Biochemist: The target is a DUF6559 family protein from an uncultured Psychrobacter sp., possibly just one domain of it: MKLFASYANFKKDCAIHAYMVRLPTMLSANYDRSERYTPEQVIKSIEISTLPQDYKSYAVAMFCDRDAFERYYQTADAPWVYDEIRAKIARLHFRGYISFSVADVYSVSDACNSSSSSGCSSDSGSSDGGGGD

The starting antibody Fv, numbered sequentially along each chain, is: VH: EVQLQESGPSLVKPSQTLSLTCSVTGDSIRYDWWSWIRKFPGNKLEYMGYIDYSGSTYYHPSLKSRISITRDTSKNQYYLQLNSVTTEDTATYYCARFELDYWGQGTSVTVSS VL: DIVLTQSPATLSVTPGDSVSLSCRASQSISYALHWYQQKSHESPRLLIKYVKYSVSGIPSRFSGSGSGTDFTLSINSVETEDFGMYFCQQNLGLNYTFGGGTKLEIK

Structure prediction before any mutation:
């Protein structure tokens, strides 16, 4: 099957989900639970893990404020980049509410990791689990 | 690249169900989110809802009791059903990718006796 | 619903003029504001997303500005192919809304 642009977006969405569910536990273990993290803390936590390695900027946008993101990625002259990324995360996980906080991310992660709730499985960004059809 | 095309009846009687098909080429509908939008006479646009790549849907609250969006990934098509139509449902109906960057040509639907 | 109010409803200009189209949101939508063009008998065409990001293939004479509640689409030196309807659209949630449109017509 030919790889389409929509498949790449799907893999990105799977990575975002993995960060949403798994990264808060890693950040709290490595740096204590916080309402704010640095890009360096987020990146390092991903690099030492089995999380997807190709979409780290989405995790940085998830856990860091605009100023930190724009400083780290040097995007101060392109302010829509942070908004576009946050809008995608919000579409997937917060009903489009782009003002979600790290506390909101922890709430989603805690609910998924409490084992007796609804199944919170993700197709990781490294999986080609797209059966045709 | 991505192309969308609406098809279905141009005339529907009041109280009947409007059924439209969106045929997508150039990409698979399986891996994205897909929308229906309509434009009323007088140029008012209304976002009707979407279906996501898991098959879950969102519907505008004003349509929630009458609308259904479904898909068939084997045909690369997704569908709109709007039940119990009235003359106020007369509009041009568009299918579009969720990001609203690719639109179909639109299909004009008139609801009248 | 977030209401988007566009003004003016109609803008009559001569080719070569520069114009500004206004879109005002009923509450802050940050940068979640997008601009579409629709010519007669055509589907809407995305021009600018997130206030300022021109989509590939859109002429440089189109530009956007604003944030929060007040947004502007500017067309520098209007060309004959620019006449038609212009809509703003917000995506600050899943309940997308559109402005009522500005008709750009030849004077």

Structural biologist: Every structure and every effect on binding here comes from computation, not experiment.

Biochemist: What happens when heavy-chain Y53S is combined with light-chain S30V? Y53 lies against target F10 and hydrogen-bonds to D13, while S30 only grazes target R66 and D83.

Structural biologist: Predicted affinity decreases sharply, and the mutant cannot be placed reliably on the target. Serine lacks tyrosine's ring and reach, a plausible cause, though the valine could also contribute.

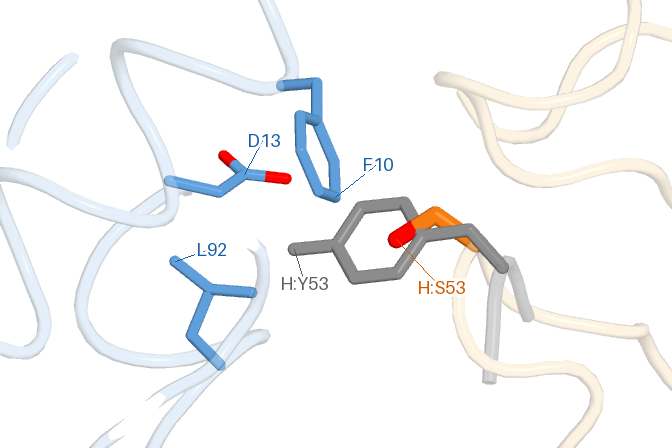
Heavy-chain Y53S near target F10, D13 and L92, with the old side chain gray, the new one orange and target residues blue. Throughout, dashed lines are the polar contacts of just the one model drawn; only those that persist from model to model count as bonds in the text.

Biochemist: And light-chain G93Y? That CDR-L3 glycine just brushes target G96.

Structural biologist: It is expected to hurt, so the starting design stays. No dependable binding arrangement emerges. Perhaps the loop needs glycine's flexibility, or has no room for a ring.

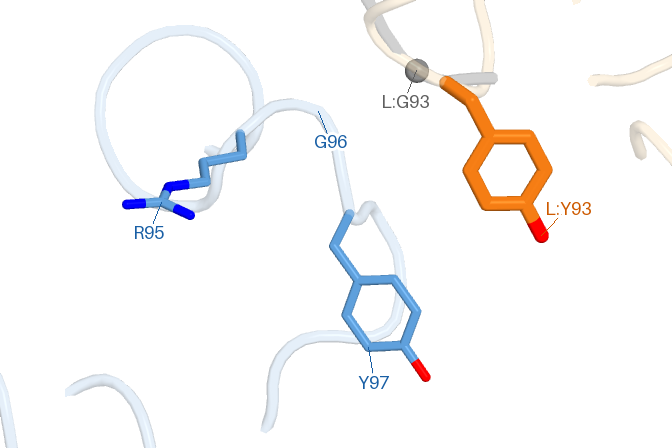
Light-chain G93Y beside target R95, G96 and Y97.

Biochemist: Suppose light-chain G93L accompanies heavy-chain D27I. D27 touches target F4 and S6, hydrogen-bonding to S6, backbone included.

Structural biologist: Predicted affinity is much lower, with no trustworthy model of the complex. Isoleucine's side chain cannot make those hydrogen bonds, and leucine may crowd position 93, but I cannot separate the effects.

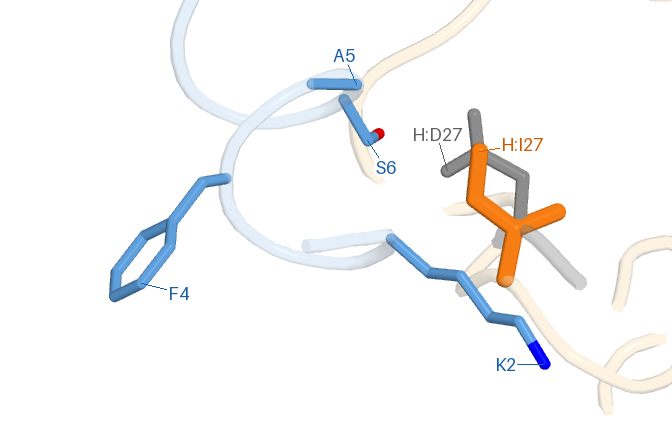
Heavy-chain D27I with target K2, F4, A5 and S6.

Biochemist: Light-chain Y50, in CDR-L2, rests against target W80 and E84. How does Y50W fare?

Structural biologist: Predicted affinity increases, and this becomes the working design. The antibody shifts, and tryptophan keeps both contacts while reaching target D83 and A87. Its larger ring system probably covers more of that helix.

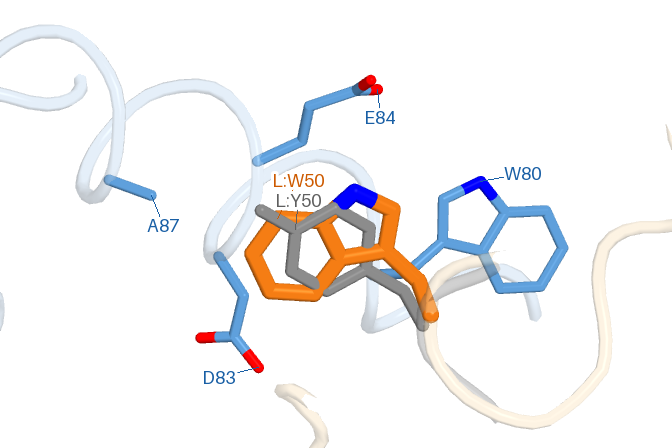
Light-chain Y50W alongside target W80, D83, E84 and A87.

Biochemist: What about adding heavy-chain S54R and light-chain A32L? S54 skims target S126 and S127, and A32 has no consistent contact.

Structural biologist: The pair is expected to help, and both are carried forward. Arginine reaches target S122 and D123, and leucine meets D83. As the complex adjusts, hydrogen bonds form from heavy-chain D32 and W33 to target N9 and D13, and from light-chain W50 to E84, although heavy-chain Y53 loses its bond to D13. Both longer side chains may bridge gaps, but neither can take the credit alone.

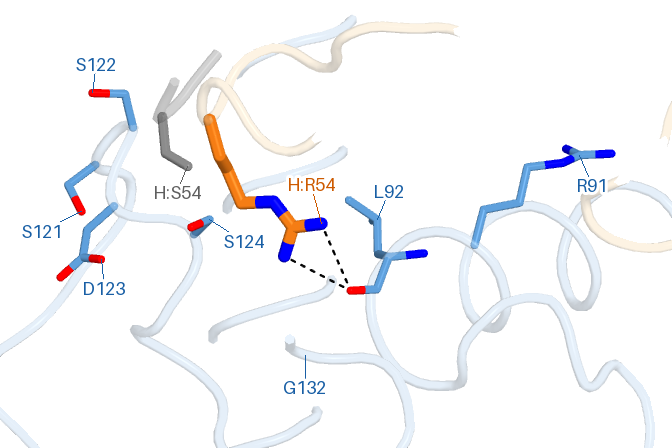
Heavy-chain S54R amid target R91, L92, S121 to S124 and G132.

Biochemist: Consider light-chain Y31R with light-chain G93R. Y31 sits against target P79 and W80, and the G93 backbone now hydrogen-bonds to target R91.

Structural biologist: Predicted affinity decreases steeply, so neither is kept. The mutant's position on the target is uncertain. It gives up an aromatic contact and puts a bulky positive group near target arginines, and either could be costly.

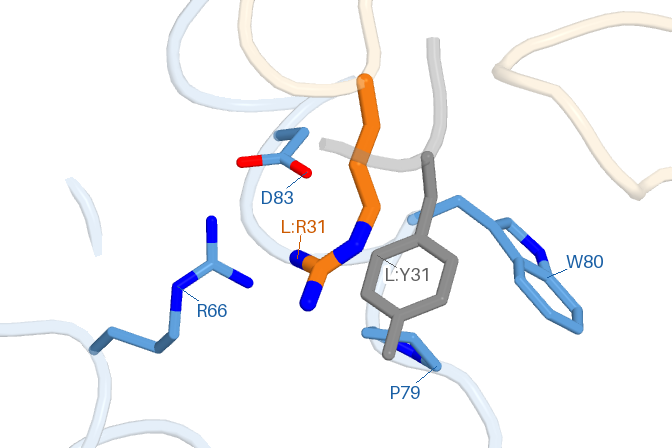
Light-chain Y31R near target R66, P79, W80 and D83.

Biochemist: Heavy-chain F98, in CDR-H3, leans on target R91. What does F98E do?

Structural biologist: Predicted affinity is higher, and E98 joins the working design. Glutamate forms a salt bridge with R91, and a shift restores contact between heavy-chain D27 and target S6. An opposite charge seems to suit this arginine better than a ring does.

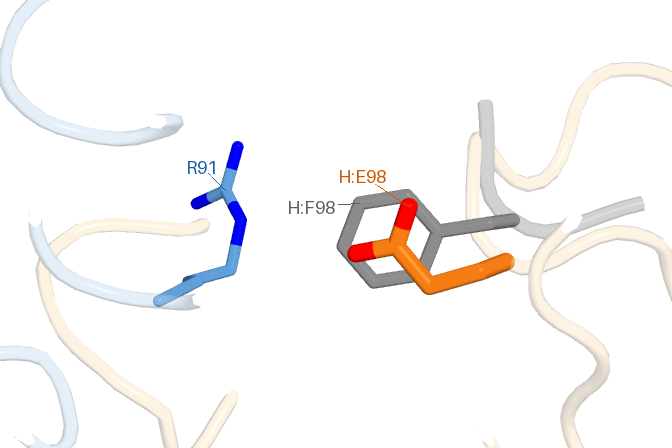
Heavy-chain F98E facing target R91.

Biochemist: How about light-chain L32F, where the leucine touches target D83?

Structural biologist: Predicted affinity is about the same, so leucine stays. Phenylalanine also reaches target A87 and I98, but the antibody moves and the salt bridge from heavy-chain E98 to R91 disappears. Gain and loss may cancel.

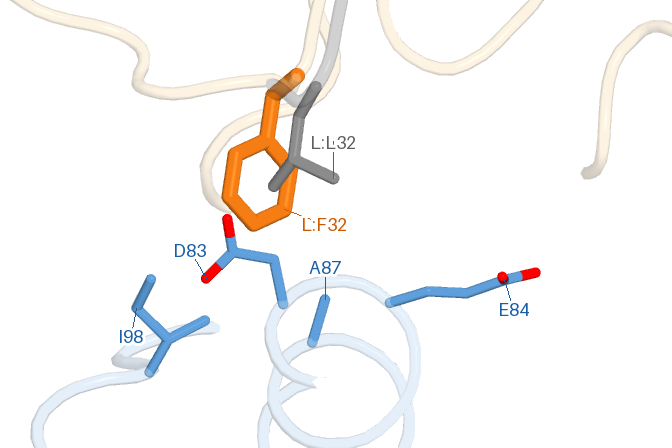
Light-chain L32F among target D83, E84, A87 and I98.

Biochemist: Take heavy-chain D27Y, replacing the aspartate that contacts target F4 and hydrogen-bonds to S6.

Structural biologist: Predicted affinity hardly changes, and D27 remains. Tyrosine lies against target A5 and S6, still bonding to the S6 backbone. Heavy-chain E99 gains a hydrogen bond to target N9, while heavy-chain S28, Y31 and D32 lose contacts around F4 and S6. This looks like an even trade, suggesting the negative charge is dispensable.

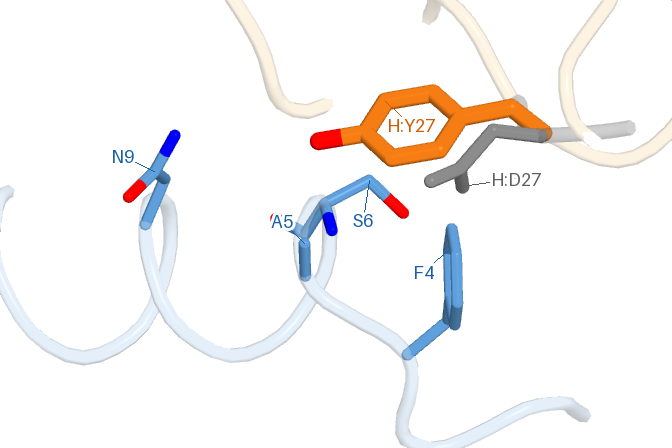
Heavy-chain D27Y beside target F4, A5, S6 and N9.

Biochemist: Light-chain N91 has no lasting contact with the target. What follows from N91L?

Structural biologist: Predicted affinity is lower, and the edit is dropped. Leucine makes no stable contact either, so the contacts do not explain the result.

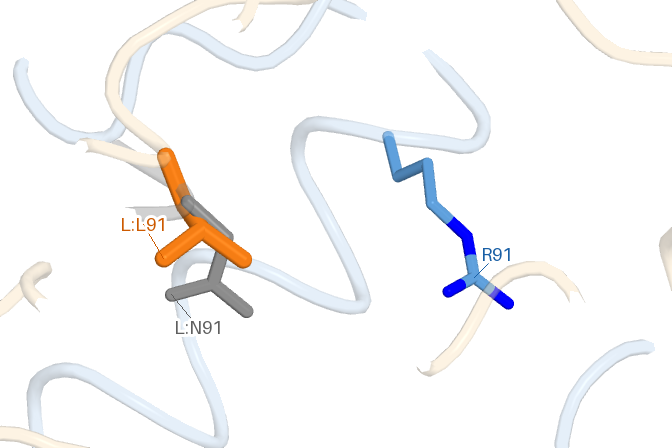
Light-chain N91L with target R91.

Biochemist: And heavy-chain G55S together with light-chain K52S? G55 has no regular partner on the target, while K52 lies against target W80.

Structural biologist: Predicted affinity increases, and both enter the working design. S55 still has no partner, and S52 only brushes W80. The antibody resettles, with heavy-chain Y53 taking over from W33 in hydrogen-bonding to target D13. Any benefit may be indirect, and I cannot assign it to either edit.

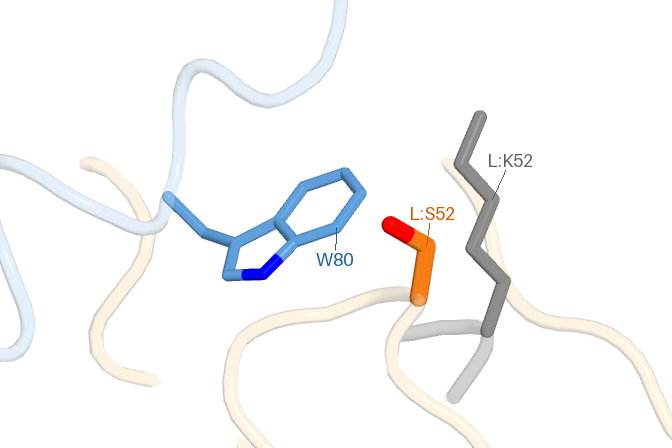
Light-chain K52S next to target W80.

Biochemist: Light-chain L32 now touches target D83 and I98. What about L32I?

Structural biologist: That is expected to hurt badly, so leucine is retained. Isoleucine keeps D83 but misses I98, which light-chain L92 picks up. Light-chain Y31 loses its hold on D83, including a backbone hydrogen bond, and heavy-chain Y53 loses its bond to D13. Since leucine and phenylalanine both fit, branching close to the backbone may be what disturbs this loop.

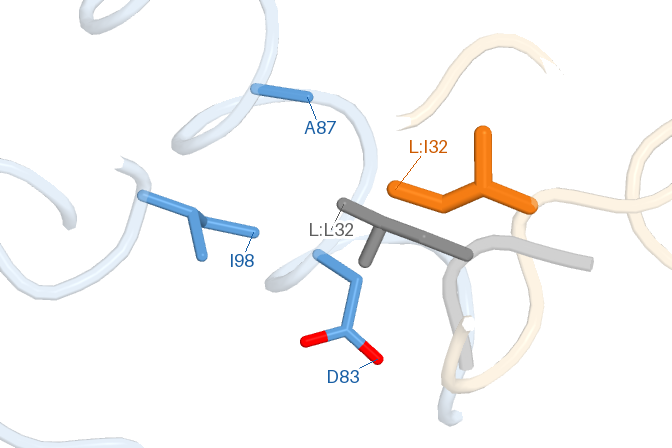
Light-chain L32I near target D83, A87 and I98.

Biochemist: What of heavy-chain R30N with heavy-chain Y31F? R30 forms a salt bridge with target D133, and Y31 nestles against target S6, Y7 and F10.

Structural biologist: Predicted affinity is essentially unchanged, and the working design stands. Asparagine loses the target, phenylalanine preserves the tyrosine's contacts, and heavy-chain W33 regains its bond to D13. The salt bridge and the hydroxyl may matter little, unless the changes offset one another.

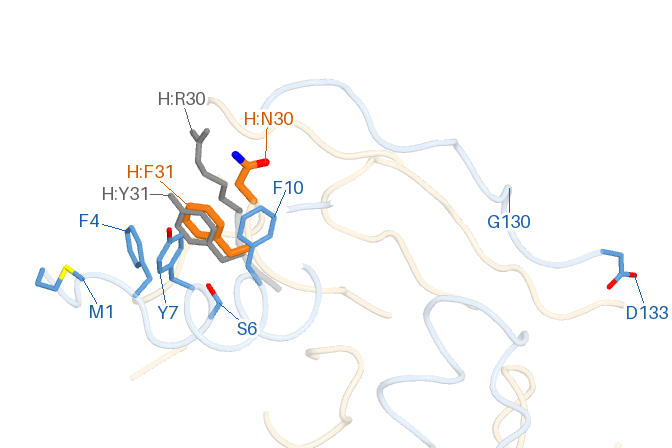
Heavy-chain Y31F and R30N with target M1, F4, S6, Y7, F10, G130 and D133.

Biochemist: Light-chain Y31 contacts target P79, W80 and D83, and its backbone hydrogen-bonds to D83. How does Y31D come out?

Structural biologist: Predicted affinity is far lower, and tyrosine stays. Aspartate touches only W80. Hydrogen bonds are gained elsewhere, but heavy-chain Y53 loses its bond to target D13, and light-chain L32 and W50 lose I98 and A87. Losing the ring is the likely problem, consistent with the Y31R mutant, and repulsion from D83 may add to it.

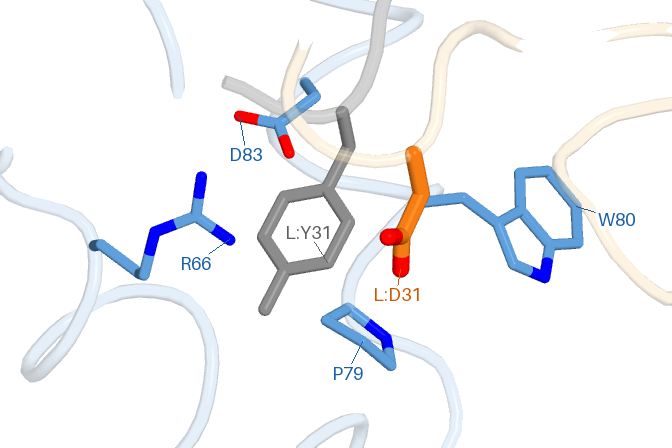
Light-chain Y31D beside target R66, P79, W80 and D83.

Biochemist: Which design is best overall?

Structural biologist: The one carrying heavy-chain S54R, G55S and F98E with light-chain A32L, Y50W and K52S. Its predicted affinity is far higher than the starting design's, and its interface is modelled with confidence: VH: EVQLQESGPSLVKPSQTLSLTCSVTGDSIRYDWWSWIRKFPGNKLEYMGYIDYRSSTYYHPSLKSRISITRDTSKNQYYLQLNSVTTEDTATYYCAREELDYWGQGTSVTVSS VL: DIVLTQSPATLSVTPGDSVSLSCRASQSISYLLHWYQQKSHESPRLLIKWVSYSVSGIPSRFSGSGSGTDFTLSINSVETEDFGMYFCQQNLGLNYTFGGGTKLEIK

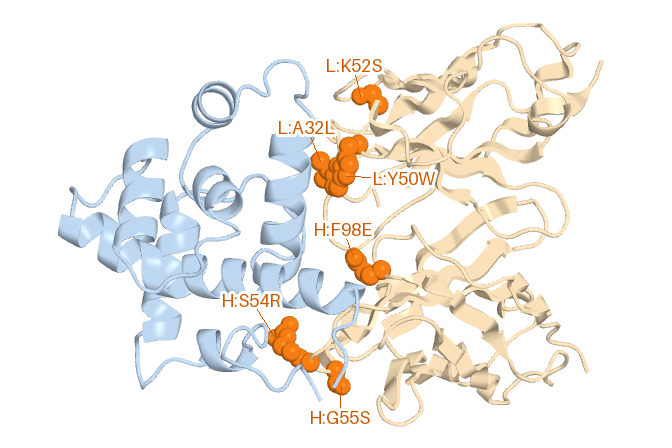
The whole final complex, with the target pale blue, the binder pale orange and side chains that differ from the start as orange spheres.

Biochemist: So what does this target want from a binder?

Structural biologist: The predictions favor aromatic coverage around target P79 to A87, from tyrosine at light-chain 31 and tryptophan at light-chain 50. Leucine or phenylalanine at light-chain 32 spans target D83 and I98. Target R91 favors glutamate at heavy-chain 98, with heavy-chain W33 and light-chain L94 also against it, and heavy-chain E99 pairs with nearby target K88.

Along target S6 to D13, the models feature rings at heavy-chain 31 and 53, and a hydrogen-bonding residue at heavy-chain 27, either aspartate or tyrosine. Heavy-chain R54 ends up against target S124 and G125, though its own contribution, like those of heavy-chain S55 and light-chain S52, is unresolved.

The predictions also favor keeping glycine at light-chain 93, where the backbone hydrogen-bonds to that of target G96. They argue against bulky side chains there, and against a charged residue at light-chain 31, isoleucine at light-chain 32 or leucine at light-chain 91.